User: The target is the DUF4242 domain-containing protein from Trebonia.

Target sequence: MADKITYYAIIDDSSSLEHPAGVIRRIENDEREIDEVFSRNLTWEFSSLLYSAEHGDLTNDFTVITEDEATQVIERIRAESVDPE

Starting binder sequence: SLNKKIKEIFKIAKIMAIILMESGLSDKEKKEGLKIIKDFLKKKMKKVVKDKKKQKRHLNAIEDVIDNLAKQGFSKEQLLDGLNYLASKMTN

The two are predicted to dock like this:
């Protein structure tokens, strides 16, 4: 009973590894696998982005990052979301 | 073949999803309809997928995606994207 969680930085034309557009987590074990994006709702939501990229529908680049790096991106998104219209 | 059967099942599910999302129903009623689509998919996968380990993985994937969509709120495009994802994952 061990979930494996891998974090990915989302990189598009206007972002970089230093300032990613977002973060995806892939949660998997023997019985299930799901990809989730951290959304502007400040929750983890289902996302097909990483799966689509892996199968040739490339609109974004994805780079594996550490949990600490993922946390930094999440906190930036939270901070930006406190001040939207 | 199994892949053909799975693709046909998801074709029906996508039609159900379009009808649901274009229905003018309340958010609560749309969530109930989403549960109907989930139950349809699970029932069909139980019938067509004979390998119990593979069946369990498919049932879990259906549950995870559909329940996640129900919790987050969903547009027609998000629901169809989830169904396309499931179809692709189960036939590859």
């Amino acid at each position: 009973m061990a979930d494996k969680i891998t974090y990915y930085a989302i990189i598009d034309d206007s972002s970089s590894l230093e300032h990613p557009a977002g973060v995806i987590r892939r949660i998997e074990n023997d019985e299930r696998e799901i990809d989730e994006v951290f959304s502007r709702n400040l929750t983890w939501e289902f996302s097909s982005l990483l799966y689509s990229a892996e199968h040739g529908d490339l609109t974004n680049d994805f780079t594996v990052i550490t949990e600490d790096e993922a946390t930094q991106v999440i906190e930036r998104i939270r901070a930006e979301s406190v001040d939207p219209e | 073949s199994l892949n053909k059967k799975i693709k046909e099942i998801f074709k029906i599910a996508k039609i159900m999803a379009i009808i649901l999302m274009e229905s003018g129903l309340s958010d609560k009623e749309k969530k109930e309809g989403l549960k109907i689509i989930k139950d349809f998919l699970k029932k069909k996968m139980k019938k067509v997928v004979k390998d119990k380990k593979k069946q369990k993985r498919h049932l879990n994937a259906i549950e995870d995606v559909i329940d996640n969509l129900a919790k987050q709120g969903f547009s027609k495009e998000q629901l169809l994207d989830g169904l396309n994802y499931l179809a692709s994952k189960m036939t590859n």

Model: All structures and binding outcomes discussed here are computed predictions, not measurements.

User: What happens with phenylalanine in place of the binder's Ser88?

Model: Ser88 lies in helix 4 and has no assignable contacts, since the starting binder has no reliable placement on the target. Predicted binding is reduced. The new design's placement is also uncertain, so contacts cannot explain why. The starting binder remains the template, the best design so far and the basis for further replacements.

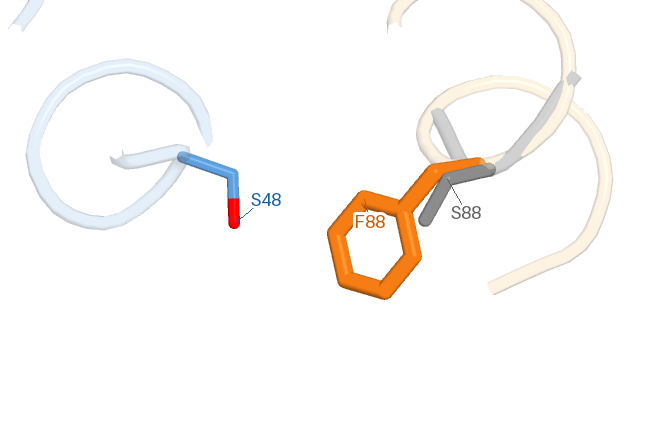
Phenylalanine (orange) in place of Ser88 (gray), with the target's Ser48 (blue) and the old binder laid onto the new pose. Only one of the repeated predictions is pictured each time, with dashes for its possible hydrogen bonds; the text goes by what most predictions agree on, which may be fewer bonds.

User: What about aspartate in place of His58 and threonine in place of Ser75?

Model: His58 is in helix 3 and Ser75 in a loop, neither with dependable contacts. The pair improves predicted binding, and this design becomes the template. Neither new residue touches the target consistently, so the benefit may be indirect, and it could come from either replacement.

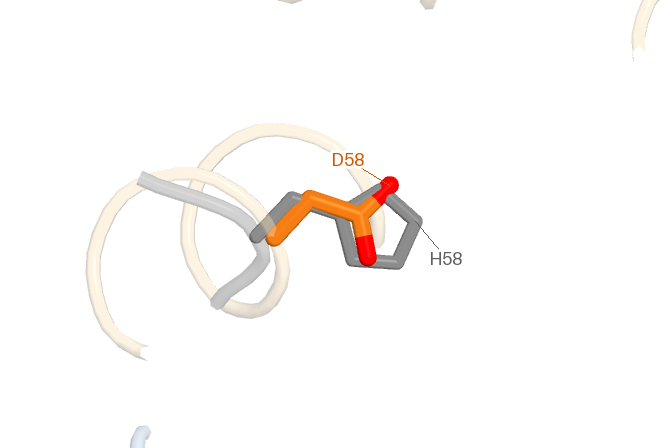
Aspartate in place of His58, with no target residue close enough to draw.

User: And alanine in place of Phe74?

Model: Phe74 is a loop residue with no persistent target contact. Predicted binding is improved, and Ala74 joins the template. Alanine makes no regular contact either. Removing the bulky ring might let the binder's helices settle differently, but the contacts offer no explanation.

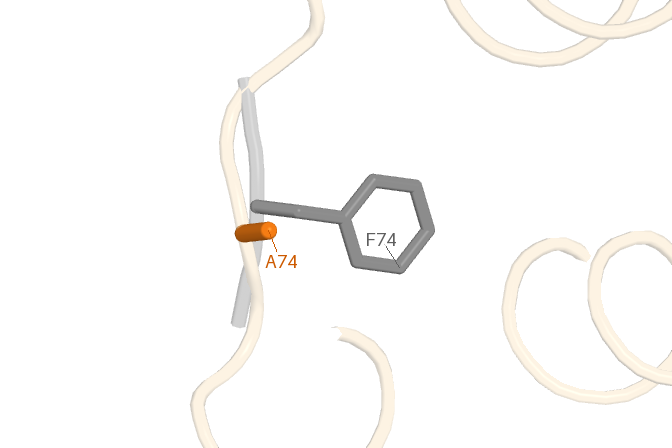
Alanine in place of Phe74, with no target residue within drawing range.

User: How does the design fare with valine in place of both Asp64 and Gln72?

Model: Both sit in helix 3. Asp64 forms a salt bridge with the target's Arg32, while Gln72 rests against the target's Glu45 and hydrogen-bonds to its Phe46 backbone. Predicted binding is greatly reduced, with no reliable placement, so the template stays. Valine's side chain can make neither polar interaction and suits helices poorly, which may both matter.

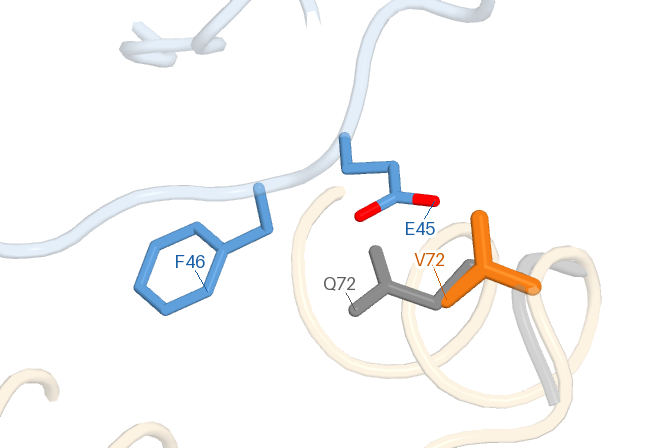
Valine in place of Gln72, overlaid on the template's pose beside the target's Glu45 and Phe46.

User: What comes of alanine in place of Lys56 and histidine in place of Arg57?

Model: These helix 3 residues both lean on Glu31 in a target loop. Lys56 forms a salt bridge with it, and Arg57 hydrogen-bonds to the target's Asp30 backbone. There is a large reduction in predicted binding, and the template is kept. The pose becomes uncertain, plausibly because this acidic loop favors long, positive side chains over alanine and mostly neutral histidine.

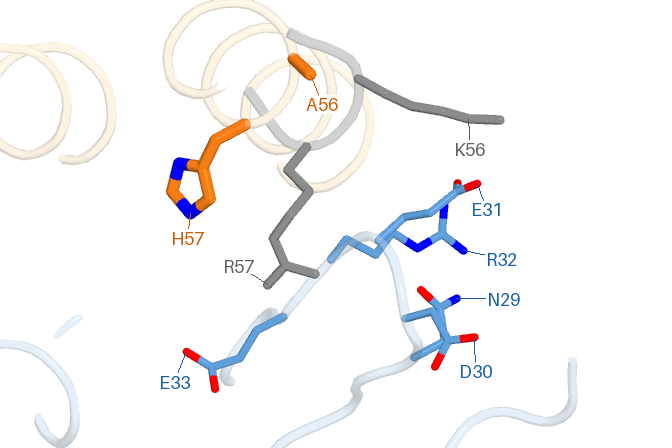
Alanine in place of Lys56 and histidine in place of Arg57, with target residues Asn29 through Glu33.

User: What about methionine in place of Tyr85 and asparagine in place of Lys89?

Model: From helix 4, Tyr85 nestles against the target's Phe46, Ser48 and Tyr51. Lys89 makes a salt bridge with the target's Glu33 and a backbone hydrogen bond to its Tyr51. Predicted binding is sharply reduced, no dependable pose emerges, and neither replacement is kept. Losing the aromatic packing, the charge pair or both could be responsible.

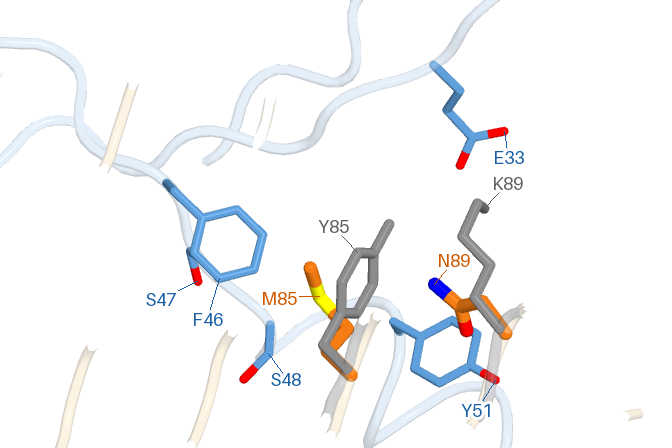
Methionine in place of Tyr85 and asparagine in place of Lys89, overlaid on the template's pose near the target's Glu33, Phe46 and Tyr51.

User: And leucine in place of Asn68 with lysine in place of Gln72?

Model: Asn68, in helix 3, touches the target's Ile34 and Phe46 and hydrogen-bonds to its Glu36 and its Phe46 backbone. Gln72 bonds to that same backbone and lies against the target's Glu45. Predicted binding is improved, making this the template.

Leu68 fits against the target's Ile34, Glu36 and Phe46, Lys72 adds a salt bridge to the Glu45 contact, and the binder's Asp64 now also touches Ile34. Nonpolar packing and the new charge pair apparently outweigh the lost hydrogen bonds, though their separate contributions are unknown.

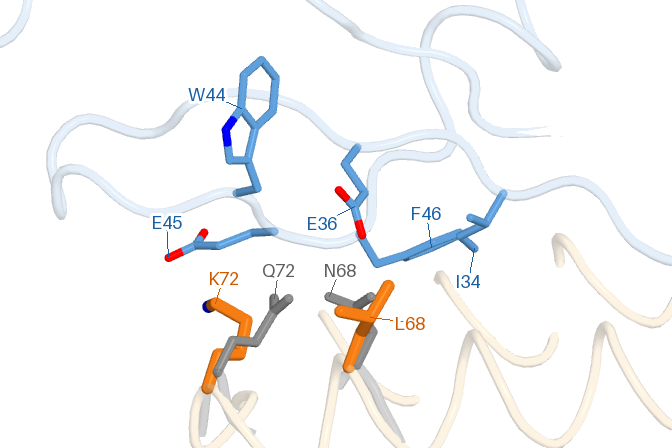
Leucine in place of Asn68 and lysine in place of Gln72, with the target's Ile34, Glu36, Glu45 and Phe46.

User: What follows from glycine in place of Arg57 and tryptophan in place of Asn60?

Model: In this template, Arg57 hydrogen-bonds to the target's backbone at Asn29 and Asp30 and touches its Glu31. Asn60, also in helix 3, bonds to the target's Glu31 backbone and touches its Arg32. The pair greatly reduces predicted binding and is set aside. No clear pose remains, perhaps because glycine removes contacts and loosens the helix, or because tryptophan crowds the target's loop.

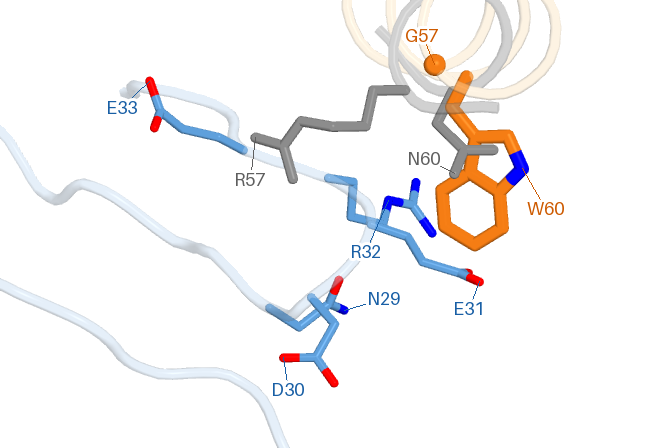
Glycine in place of Arg57 and tryptophan in place of Asn60, with target residues Asn29 through Glu33.

User: How about serine in place of Asp81 and histidine in place of Tyr85?

Model: Asp81, in helix 4, hydrogen-bonds to the target's Ser48, and Tyr85 covers that serine along with the target's Phe46 and Tyr51. Predicted binding is much reduced, with an uncertain pose, so the template holds. Serine may be too short for the hydrogen bond, and histidine offers a smaller, more polar ring for packing.

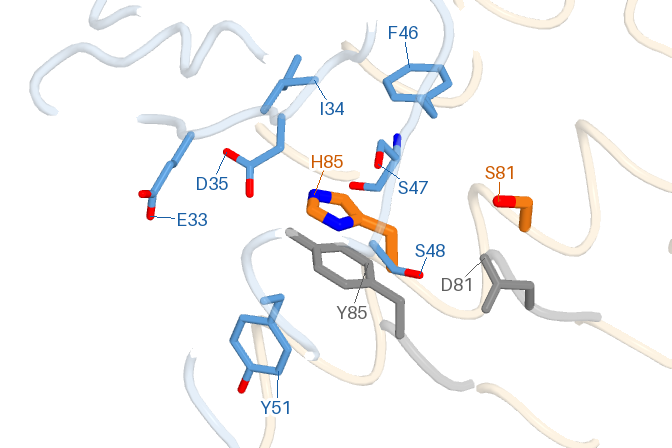
Serine in place of Asp81 and histidine in place of Tyr85, near the target's Phe46, Ser48 and Tyr51.

User: What happens with lysine in place of Ser88 and glutamine in place of Asn92?

Model: Ser88 touches the target's Tyr51 and hydrogen-bonds to it through both backbone and side chain. Asn92, at the binder's end, bonds to it too. Predicted binding is essentially unchanged, and the template stays. Lys88 only grazes the target's Tyr51 and Asp57, Gln92 has no lasting contact, and the binder's Lys89 loses its backbone bond to Tyr51. These hydrogen bonds therefore seem dispensable.

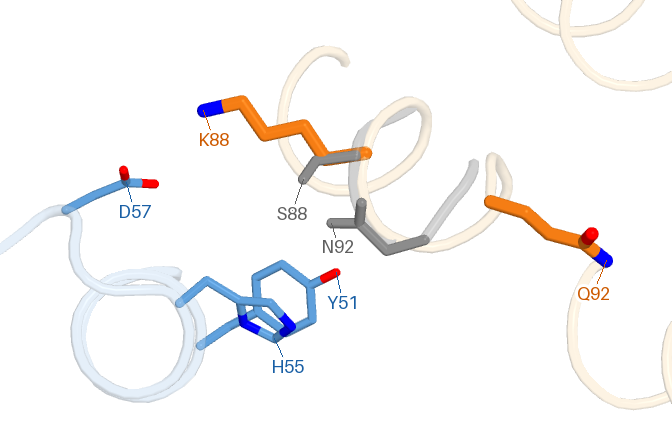
Lysine in place of Ser88 and glutamine in place of Asn92, with the target's Tyr51, His55 and Asp57.

User: And tyrosine in place of Arg57 with serine in place of Asn60?

Model: Together, Arg57 and Asn60 hydrogen-bond to the target's backbone from Asn29 to Glu31. Predicted binding is greatly reduced, so neither replacement carries forward. Tyr57 lies against the target's Glu31 and Arg32, and Ser60 against that same arginine, but the backbone bonds disappear, as does the bond from the binder's Asn92 to the target's Tyr51. Simply touching this loop appears to be a poor substitute for hydrogen-bonding to it.

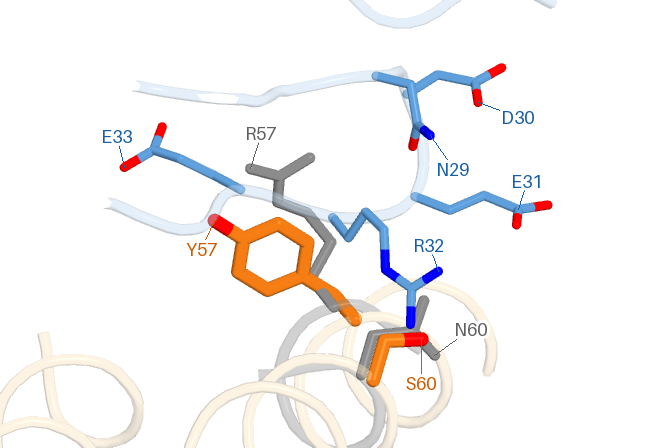
Tyrosine in place of Arg57 and serine in place of Asn60, with target residues Asn29 through Glu33.

User: What about valine in place of Asp81 and asparagine in place of Gly82?

Model: Asp81 bonds to the target's Ser48, while its helix 4 neighbor Gly82 just brushes the target's Phe46. This design shows strongly reduced predicted binding and no trustworthy pose, leaving the template intact. Valine's side chain cannot hydrogen-bond, and asparagine may need more room than glycine leaves.

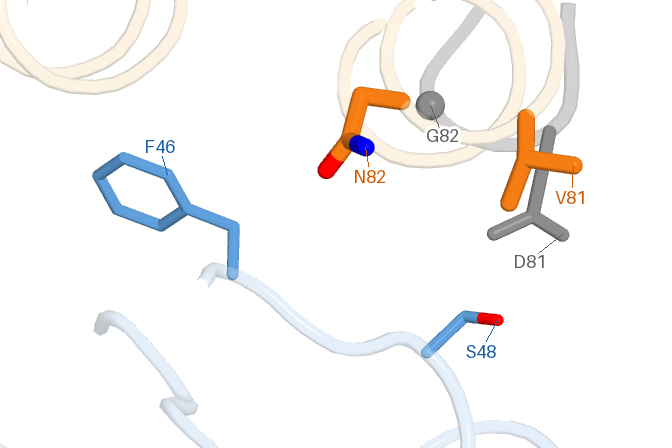
Valine in place of Asp81 and asparagine in place of Gly82, with the target's Phe46 and Ser48.

User: How does asparagine in place of Lys56 do alongside leucine in place of Asp81?

Model: Lys56 now rests on the target's Glu31 without a salt bridge, and Asp81 bonds to the target's Ser48. Predicted binding is reduced by a wide margin, and the template is retained. The placement is unreliable, possibly because leucine offers the serine no polar partner, although losing a positive charge beside the acidic loop could also contribute.

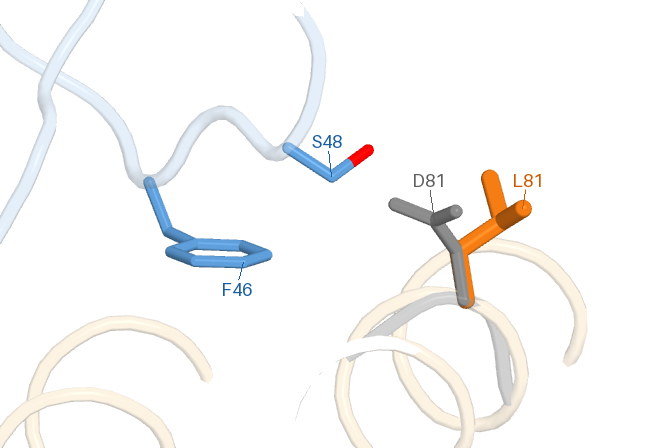
Leucine in place of Asp81, overlaid on the template's pose beside the target's Phe46 and Ser48.

User: And methionine in place of Val65 with leucine in place of Ser88?

Model: Val65, in helix 3, presses on the target's Phe46, and Ser88 touches and bonds to the target's Tyr51. Predicted binding is greatly reduced, so the template stays. Both new residues still touch those partners, but the binder's positions 88 and 89 lose their bonds to Tyr51, and Lys72 loses its salt bridge with the target's Glu45. The Lys88 design tolerates losing those hydrogen bonds, so a shift caused by added bulk is a likelier cause, though neither replacement is isolated.

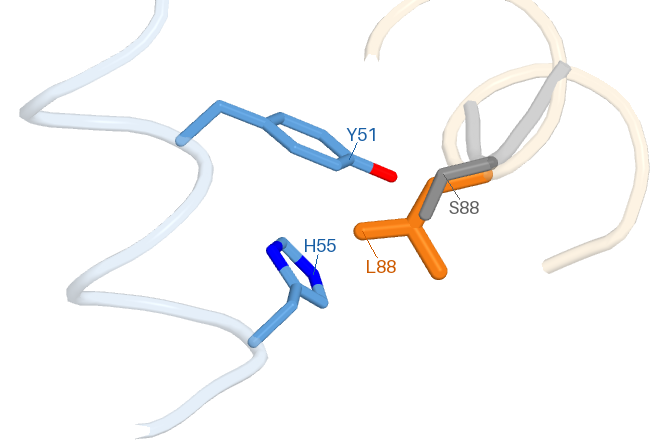
Leucine in place of Ser88, with the target's Tyr51 and His55.

User: What does glutamine in place of Asn60 do?

Model: Asn60 hydrogen-bonds to the target's Glu31 backbone and touches its Arg32. The replacement reduces predicted binding and is not kept. Gln60 still touches Arg32 but misses the backbone bond. The target's Tyr51 also loses the backbone bond from the binder's Ser88 and the packing from its Lys89. Glutamine carries the same amide one carbon farther out, suggesting that reach matters here.

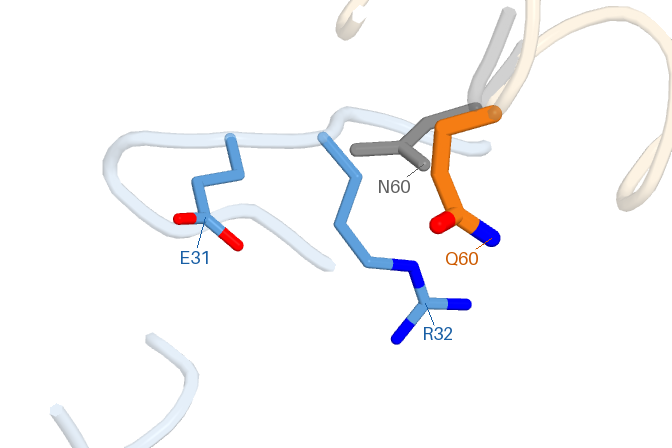
Glutamine in place of Asn60, with the target's Glu31 and Arg32.

User: What about methionine in place of Tyr85 on its own?

Model: Tyr85 spans the target's Phe46, Ser48 and Tyr51. Predicted binding is sharply reduced, with no reliable pose, and the template keeps tyrosine. Here the loss belongs to a single replacement. A flexible methionine probably cannot reproduce the broad, flat surface that tyrosine presents to the two target rings.

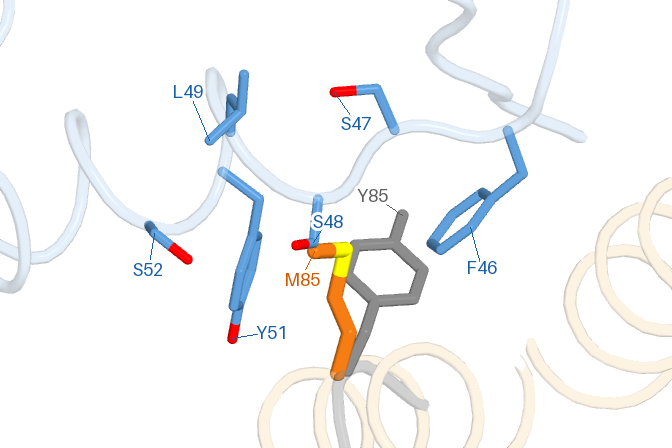
Methionine in place of Tyr85, overlaid on the template's pose near the target's Phe46, Ser48 and Tyr51.

User: And histidine in place of Asn60 with glutamate in place of Asp64?

Model: Asn60 bonds to the target's Glu31 backbone and touches its Arg32, while Asp64 pairs with that arginine and touches the target's Ile34. A large reduction in predicted binding follows, without a clear pose, so the template stands. Glutamate keeps the charge and histidine can hydrogen-bond, but either larger side chain may misplace its polar group.

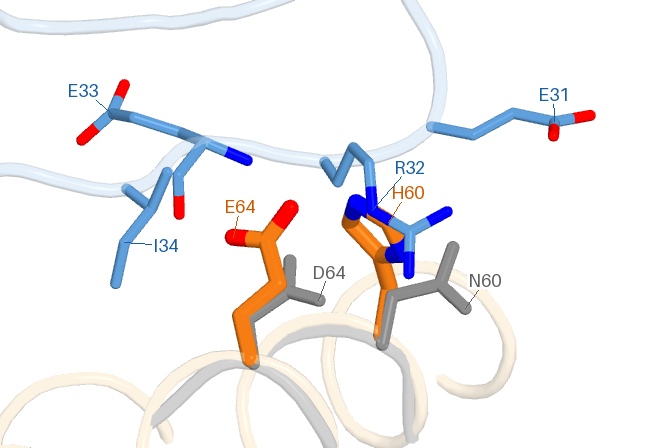
Histidine in place of Asn60 and glutamate in place of Asp64, overlaid on the template's pose with target residues Glu31 through Ile34.

User: How about histidine in place of Arg57 and tyrosine in place of Leu68?

Model: Arg57 bonds to the target's backbone at Asn29 and Asp30, and Leu68 fits against the target's Ile34, Glu36 and Phe46. Predicted binding is heavily reduced, the placement is uncertain, and both replacements are dropped. Histidine may fall short of the loop, while tyrosine may be too large for leucine's site.

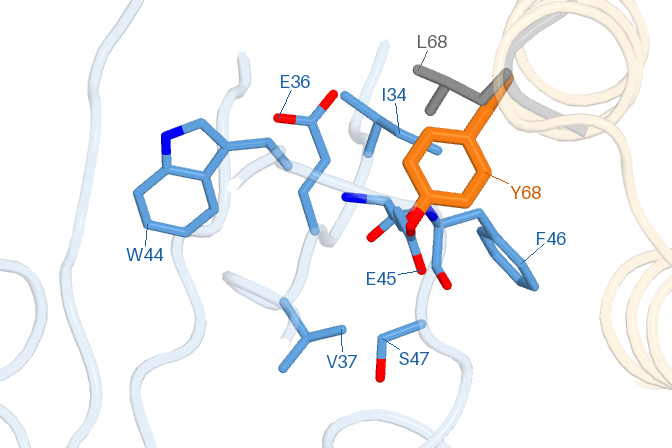
Tyrosine in place of Leu68, overlaid on the template's pose near the target's Ile34, Glu36 and Phe46.

User: What happens with valine in place of Leu68 and methionine in place of Gly82?

Model: Leu68 covers the target's Ile34, Glu36 and Phe46, and Gly82 lightly touches that phenylalanine. Predicted binding is greatly reduced, with no dependable pose, so the template remains. Valine could leave a gap against the target's strands, and methionine could overfill the space beside glycine.

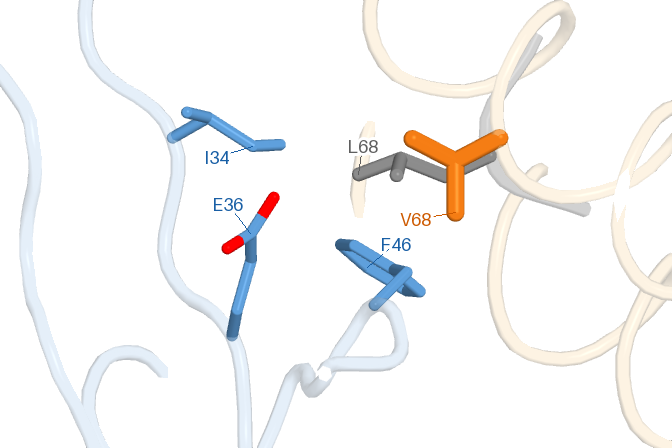
Valine in place of Leu68, overlaid on the template's pose with the target's Ile34, Glu36 and Phe46.

User: Which design is best overall?

Model: It is the template carrying Asp58, Leu68, Lys72, Ala74 and Thr75. Its predicted binding is greatly improved over the start, and its interface is modelled with confidence.

Final sequence: SLNKKIKEIFKIAKIMAIILMESGLSDKEKKEGLKIIKDFLKKKMKKVVKDKKKQKRDLNAIEDVIDLLAKKGATKEQLLDGLNYLASKMTN

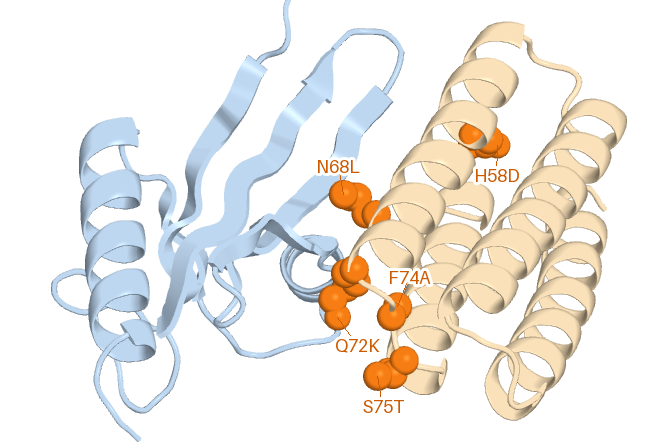
The whole final complex, with the target pale blue, the binder pale orange and side chains that differ from the start as orange spheres.

User: What does this target want from a binder?

Model: The predictions favor a nonpolar center built from binder helices 3 and 4, with Val65, Leu68 and Tyr85 gathered around the target's Phe46. Tyrosine at 85 has direct support, since methionine alone greatly reduces predicted binding.

Around that center, they favor polar side chains of matching charge and reach. Lys56 and Arg57 meet the target's acidic loop, and the short amide of Asn60 bonds to its backbone, where even glutamine does less well. The binder's Asp64, Lys72 and Lys89 pair with the target's Arg32, Glu45 and Glu33 respectively, and Asp81 bonds to the target's Ser48. Apart from Asn60 and Tyr85, these preferences rest on paired replacements and are less certain.

The predictions argue against giving up the loop's backbone bonds, making positions 64 or 81 nonpolar, resizing Leu68, or adding bulk at 60, 65 or 82. Hydrogen bonds to the target's Tyr51 look optional, although designs with large nonpolar residues at binder position 88 fare poorly. Positions outside the interface count too, with alanine favored over phenylalanine at the binder's position 74.